# Mutating a Minibinder Against a Response Regulator

The target was a response regulator with a CheY-like receiver domain and a winged-helix DNA-binding domain.

Target sequence: MQKKIKVLLIEDDTDAAKEVVDFLENVGFELTVAETAVEGLTKLATQAYELLLLDLSLPDFSGFEVIKQINNQNSIPIIVLSCHTNLDAKIKAFRFGVDDYLCKPFMLEELEVRMWAILKRCSMIKFEASQALLSMDYKNQTISLNNTPLPLTAIEYKILAFLIENKNRVVYRDVLAIHLSSLSSRQSLNYHIQNIRKKLGDSSKKPKFIMTEYGTGYRLVM

Starting minibinder sequence: SGEMRQKFINITRLTIRMVGMLNSPNKELLISMLENVVDQLARYGPSQKVIDTLEKIIRILEEEGAEENKMTIEVIKELIRRIRQQ

Predicted starting complex, target first:
């Protein structure tokens, strides 16, 4: 089964959300919907997404509060969807670092084109860091780089698999250690990360896959 | 499961960042309590002790300014709700 691009839509109007979901899922996206700012923030904290579609008018809090709370370590692109005709709201969104602002009403085809444009730009940034494709085969418990299985130890597989499952999100060092607690190792987590980097063709000086978040943990970029 | 523990820890880390952005006289205490929640979740998983600590944090935030702290409070309430569904 081919993986689709995962998108979070934060929109409280269920009819509007259904229309967006129905259209975008036919053209290669997988959408998850949150109907409130709090639900959206918790989904962002617990699941990995490649793009955020965000309505500023939500029943619990302004969508600006969602943008404000997003850790820049979760560097996903954001398209704001808004009825605001106020120039101040548009300028404020771009100053918070959103990637695009689309005024309602909009054509769904325009939204799709803007989504692909942003994703292509993000892909080109990752291309400078890596041209390679990581994939997991859960049935055979293998991880492949460009369809070539990596020669990982059991510990290395568990670490890398966990990072892939939490891609584009910081995984805290203590969580990695406890996730692997049944595997006593004479070697540190940093030792295993360096070995994984070597097998990926990655380096700490010019990382393409595994980013060190100093004082915190590691993040796999895909 | 380990995946579920990671999700609870991720939401708790979100609340640590949210508390860090507040003008709270109890900021260091609240962050210390939340770091203990992370440790408890990582070592023992979800428990009533975790819920009790989170409820104490909510009470402190409400007393400091329920409206100003409302988003942080609602995220903590959502975490409690998810833990109770386990």
């Amino acid at each position: 089964m081919q993986k689709k691009i995962k998108v979070l839509l934060i929109e409280d109007d269920t009819d509007a959300a259904k229309e967006v979901v129905d259209f975008l899922e036919n053209v290669g996206f997988e959408l998850t919907v949150a109907e409130t700012a709090v639900e959206g923030l918790t989904k962002l904290a617990t699941q990995a997404y490649e793009l955020l579609l965000l309505d500023l008018s939500l029943p619990d809090f302004s969508g600006f509060e969602v943008i404000k709370q997003i850790n820049n370590q979760n560097s996903i692109p954001i398209i704001v969807l808004s009825c605001h005709t106020n120039l101040d709201a548009k300028i404020k969104a771009f100053r918070f670092g959103v990637d695009d602002y689309l005024c309602k009403p909009f054509m769904l085809e325009e939204l799709e084109v803007r989504m692909w444009a942003i994703l292509k730009r993000c892909s080109m940034i990752k291309f400078e860091a890596s041209q390679a494709l990581l994939s997991m085969d859960y049935k055979n418990q293998t991880i492949s780089l460009n369809n070539t299985p990596l020669p990982l130890t059991a510990i290395e597989y568990k670490i890398l698999a966990f990072l892939i499952e939490n891609k584009n999100r910081v995984v805290y060092r203590d969580v990695l250690a406890i996730h692997l607690s049944s595997l006593s190792s004479r070697q540190s987590l940093n030792y295993h990360i360096q070995n994984i980097r070597k097998k990926l063709g990655d380096s700490s000086k010019k990382p393409k896959f595994i980013m060190t978040e100093y004082g915190t943990g590691y993040r796999l970029v895909m | 499961s380990g995946e579920m523990r990671q999700k609870f820890i991720n939401i708790t880390r979100l609340t640590i960042r949210m508390v860090g952005m507040l003008n709270s006289p109890n900021k260091e205490l609240l962050i210390s309590m939340l770091e203990n929640v992370v440790d408890q979740l990582a070592r023992y998983g979800p428990s009533q002790k975790v819920i009790d600590t989170l409820e104490k944090i909510i009470r402190i935030l409400e007393e400091e300014g329920a409206e100003e702290n409302k988003m942080t409070i609602e995220v903590i309430k959502e975490l409690i709700r998810r833990i109770r569904q386990q």

Every structure and binding outcome described here was computed rather than measured.

## Helix 2 and the contacts of helices 1 and 4

The first candidate, A42L, ranked about the same as the starting design. Neither alanine nor leucine at this position in binder helix 2 kept a lasting contact with the target, so the added hydrophobic surface apparently went unused. The starting sequence remained the working design.

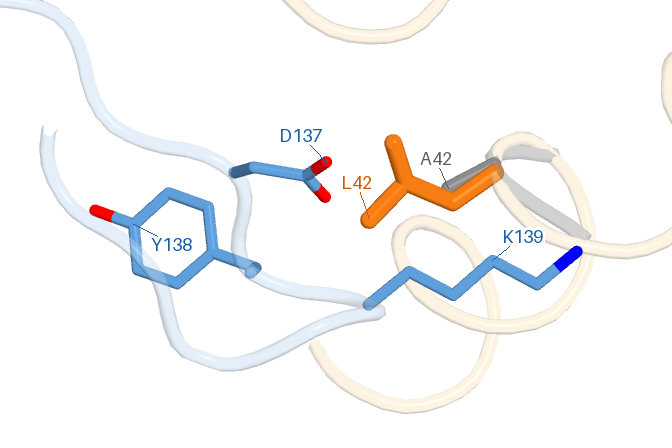
A42L is shown with target Asp137, Tyr138 and Lys139, with the old side chain gray, the new one orange and target residues blue. Throughout, dashed lines are the polar contacts of just the one model drawn; the text goes by what most predictions agree on, which may be fewer bonds.

R43I+K70F ranked far worse. Binder Arg43 in helix 2 had no regular target partner, while Lys70 in helix 4 had rested against target Phe61. Two phenylalanine rings can pack well together, but this candidate could not be placed reliably on the target, and neither mutation could be blamed alone.

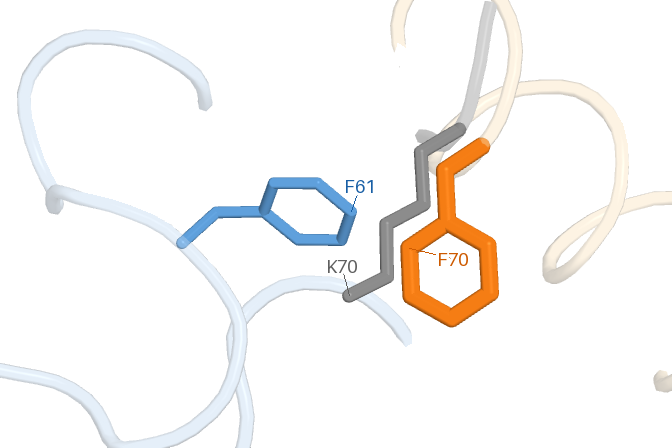
K70F is shown with target Phe61.

With N10I+E74M, predicted affinity fell. Binder Asn10 in helix 1 had hydrogen-bonded to the backbone of target Ala45. The isoleucine side chain cannot do this, and in a shifted pose it lay against target Ala45, Thr46 and Tyr172. In helix 4, Met74 met target Phe61 as Glu74 had.

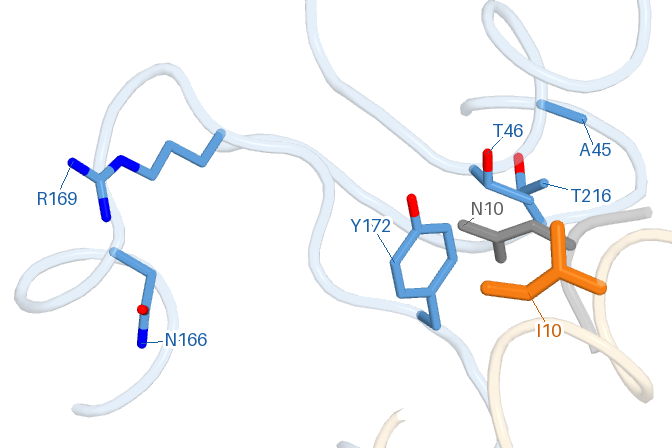
N10I is shown with target residues including Ala45, Thr46 and Tyr172.

M4E+M71L was predicted to bind more tightly and became the working design. Binder position 4 stayed off the interface. In helix 4, Leu71 kept methionine's contacts with target Leu41 and Phe61, natural partners for a hydrophobic side chain, but lost the one with Glu65. The pose shifted, and binder Arg17 gained a hydrogen bond to target Gln73 while binder Met21 reached target Asn72. Neither mutation was tested separately.

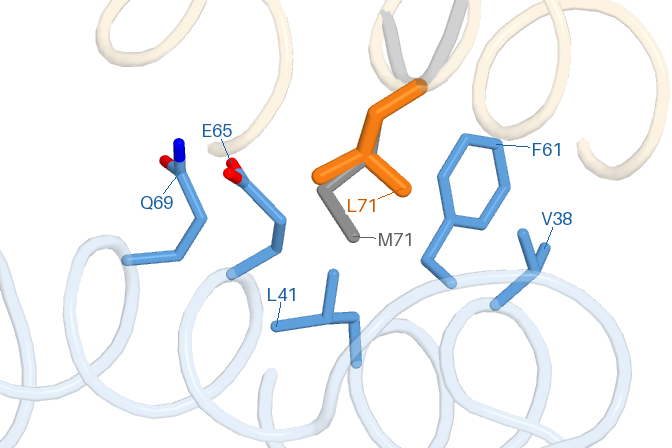
M71L is shown with target residues including Leu41, Phe61 and Glu65.

## Along the face of helix 1

N10I+R17S was predicted to destabilize the complex greatly. It removed the binder side chains that hydrogen-bonded to target Ala45 and Gln73, and no dependable pose emerged. Losing both directional interactions may have left helix 1 poorly positioned.

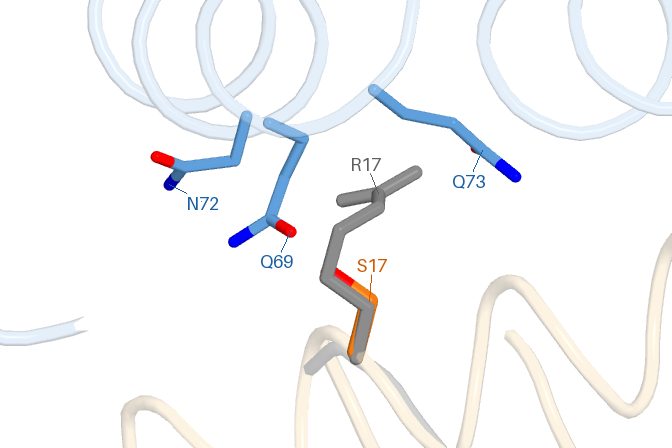
R17S is shown on the earlier pose with target Gln69, Asn72 and Gln73.

N10G left predicted affinity essentially unchanged and was not kept. Binder Gly10 only grazed target Ala45 and Tyr172, and the shifted pose also lost the bond from binder Arg17 to target Gln73. Those hydrogen bonds therefore seemed dispensable, and their loss alone could not explain the preceding result.

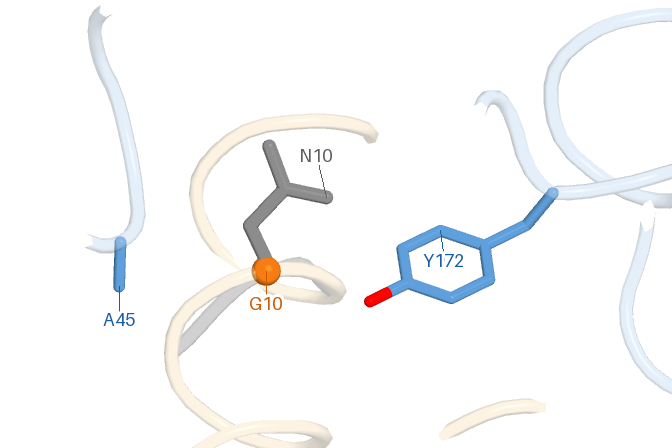
N10G is shown with target Ala45 and Tyr172.

R17L ranked worse than the working design. Binder Leu17 still touched target Gln73 but could not hydrogen-bond to it. Removing arginine's positive charge near target Arg169 brought no net benefit, which suggested that a nonpolar side chain suited these surroundings poorly.

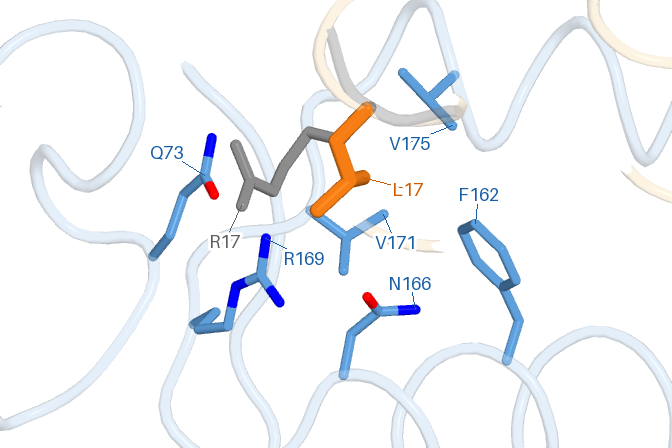
R17L is shown with target residues including Gln73, Asn166 and Arg169.

For L14S+M21N, predicted affinity fell sharply. Binder Leu14 had nestled against target Leu41 and Ala45, and Met21 against target Asn72. With smaller, polar replacements, the binder's placement became uncertain. Lost nonpolar packing was a plausible cause, although the two effects could not be separated.

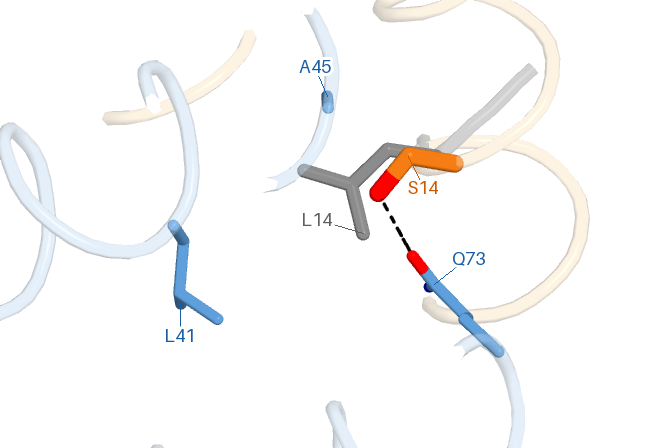
L14S is shown with target Leu41, Ala45 and Gln73.

With T15I+R17N, predicted affinity rose, and both mutations were carried forward. Binder position 15 had no persistent target contact before or after. Asn17 gave up arginine's hydrogen bond and only brushed target Gln73, Asn166 and Val175. Less repulsion from target Arg169 or isoleucine's greater helix propensity might have helped, but the contacts did not settle the matter.

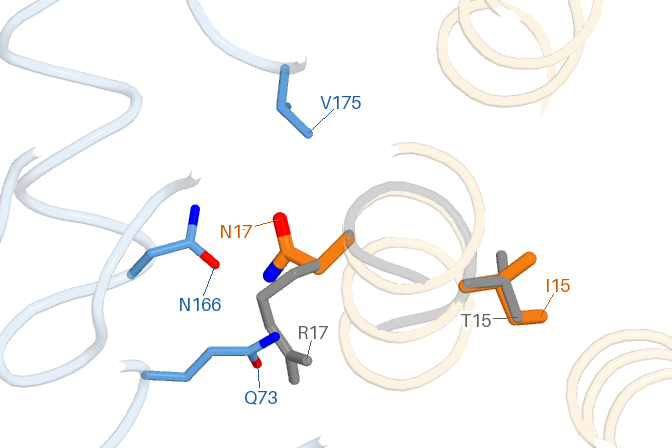
T15I+R17N is shown with target Gln73, Asn166 and Val175.

L14F+M18Y was predicted to bind far more weakly. Binder Leu14 had fitted against target Leu41 and Ala45, and Met18 against target Gln69. The aromatic pair yielded no trustworthy pose, perhaps because the two rings together were too bulky for this face.

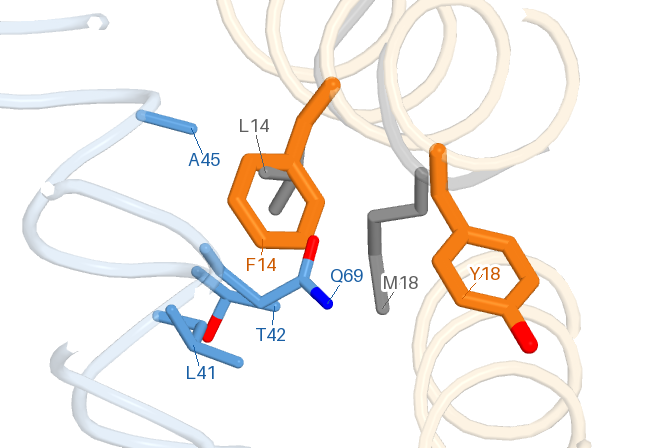
L14F+M18Y is shown on the earlier pose with target Leu41, Thr42, Ala45 and Gln69.

## The Val38 patch and the polar rim

N17M+V75I ranked worse. Binder Met17 lay against target Gln73, Val171 and Tyr172, replacing asparagine's light contacts. In helix 4, Ile75 kept valine's contact with target Val38 and added Leu41. Touching more of the target thus did not guarantee a better fit.

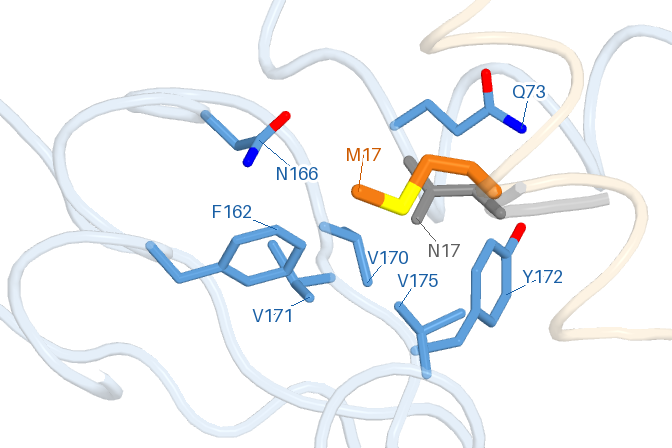
N17M is shown with target residues including Gln73, Val171 and Tyr172.

R13F+V75M was predicted to destabilize the complex. Binder Arg13 in helix 1 had formed a salt bridge with target Glu165, whereas Phe13 found no consistent partner. Binder Met75 reached beyond target Val38 to Leu41 and Thr42. The lost charge pair, crowding at position 75, or both could have been responsible.

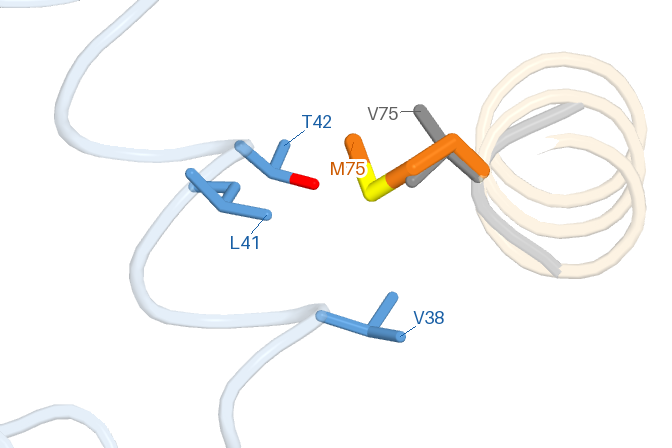
V75M is shown with target Val38, Leu41 and Thr42.

Predicted affinity fell with M21Q. Binder Met21 had leaned on target Lys68 and Tyr172, while glutamine instead hydrogen-bonded to target Gln69 and Asn72. Polar groups must shed water to pair, so the new bonds probably did not repay the lost packing.

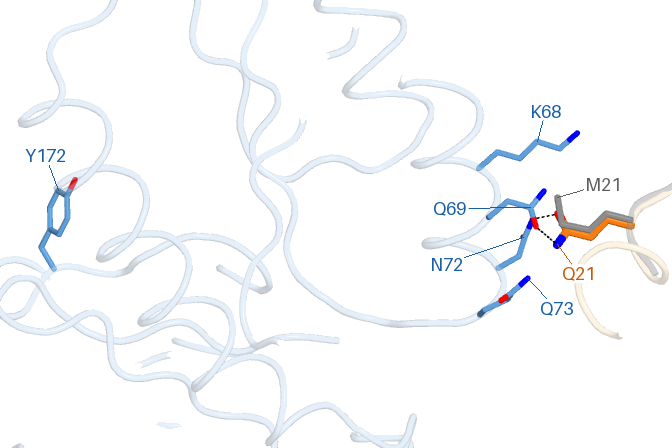
M21Q is shown with target Lys68, Gln69, Asn72, Gln73 and Tyr172.

## Helix 2 and the surroundings of Gln73

L14Y+K27L ranked about level with the working design and was set aside. Binder Tyr14 kept leucine's contacts with target Leu41 and Ala45, adding a backbone hydrogen bond with Gln73 and a hydrogen bond to Asn74. In helix 2, Leu27 reached target Asp174 and Ile178, where lysine had made no steady contact. Binder Met21 gained target Gln69, but binder Asn10 lost its bond to Ala45. Gains and losses may have cancelled.

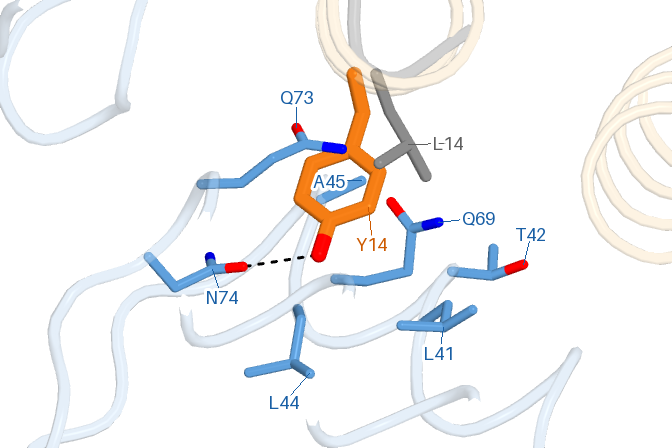
L14Y is shown with target residues including Leu41, Ala45, Gln73 and Asn74.

N36D was predicted to stabilize the complex and entered the working design. Neither asparagine nor aspartate at this site in binder helix 2 held a lasting target contact, so the contacts did not explain the gain.

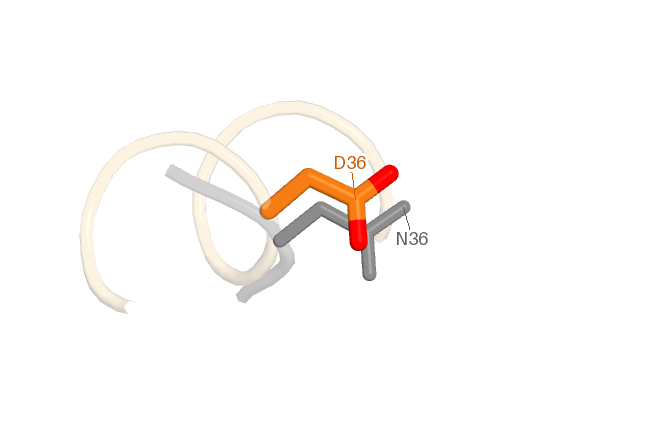
N36D is shown with no target residue near enough to draw.

N17R made no appreciable difference to the ranking, and binder Asn17 stayed. Both side chains now rested against target Gln73. Since arginine returned without penalty, relief of charge repulsion looked a doubtful explanation for the earlier T15I+R17N result.

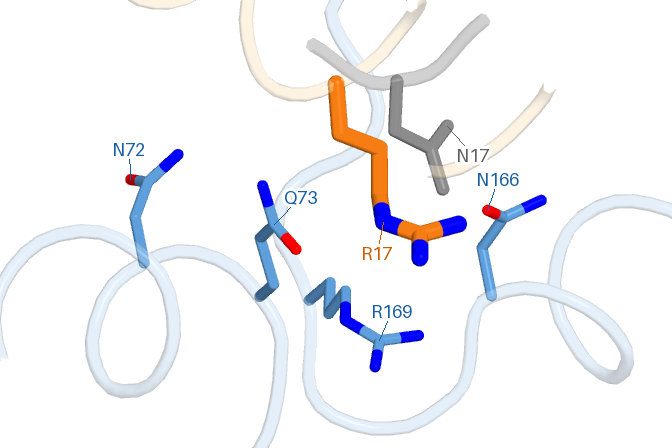
N17R is shown with target Asn72, Gln73, Asn166 and Arg169.

## The interface as a whole

The best design carried M4E+T15I+R17N+N36D+M71L. It ranked far better than the start, and its interface was predicted with confidence.

Final sequence: SGEERQKFINITRLIINMVGMLNSPNKELLISMLEDVVDQLARYGPSQKVIDTLEKIIRILEEEGAEENKLTIEVIKELIRRIRQQ

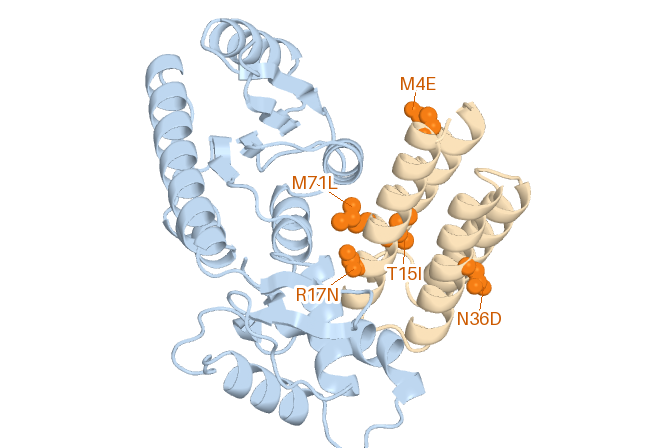
The final complex is shown with the target pale blue, the binder pale orange and the mutated side chains as orange spheres.

The predictions favored a binder that presented helices 1 and 4, with medium-sized aliphatic side chains over the target's hydrophobic patch: Leu14 on target Leu41 and Ala45, Leu71 on Leu41 and Phe61, and Val75 on Val38. Binder Lys70 and Glu74 also met target Phe61, and Met18 met target Gln69. Binder Lys7, Ile11, Glu78 and Arg82 completed the interface around target Val38, Thr42 and Thr46, but were never varied.

At the rim, the predictions favored methionine over glutamine at binder position 21, and asparagine or arginine at position 17, beside target Gln73. Position 10 accepted asparagine or glycine. Away from the interface, Asp36 helped on its own, whereas Glu4 and Ile15 were kept only as members of pairs.

The clearest mutations to avoid were R17L and M21Q, each of which lowered predicted affinity alone. Paired mutations argued less directly against isoleucine at binder position 10, larger residues at 75, serine at 14, and aromatic rings at 13, at 70, or at 14 and 18 together.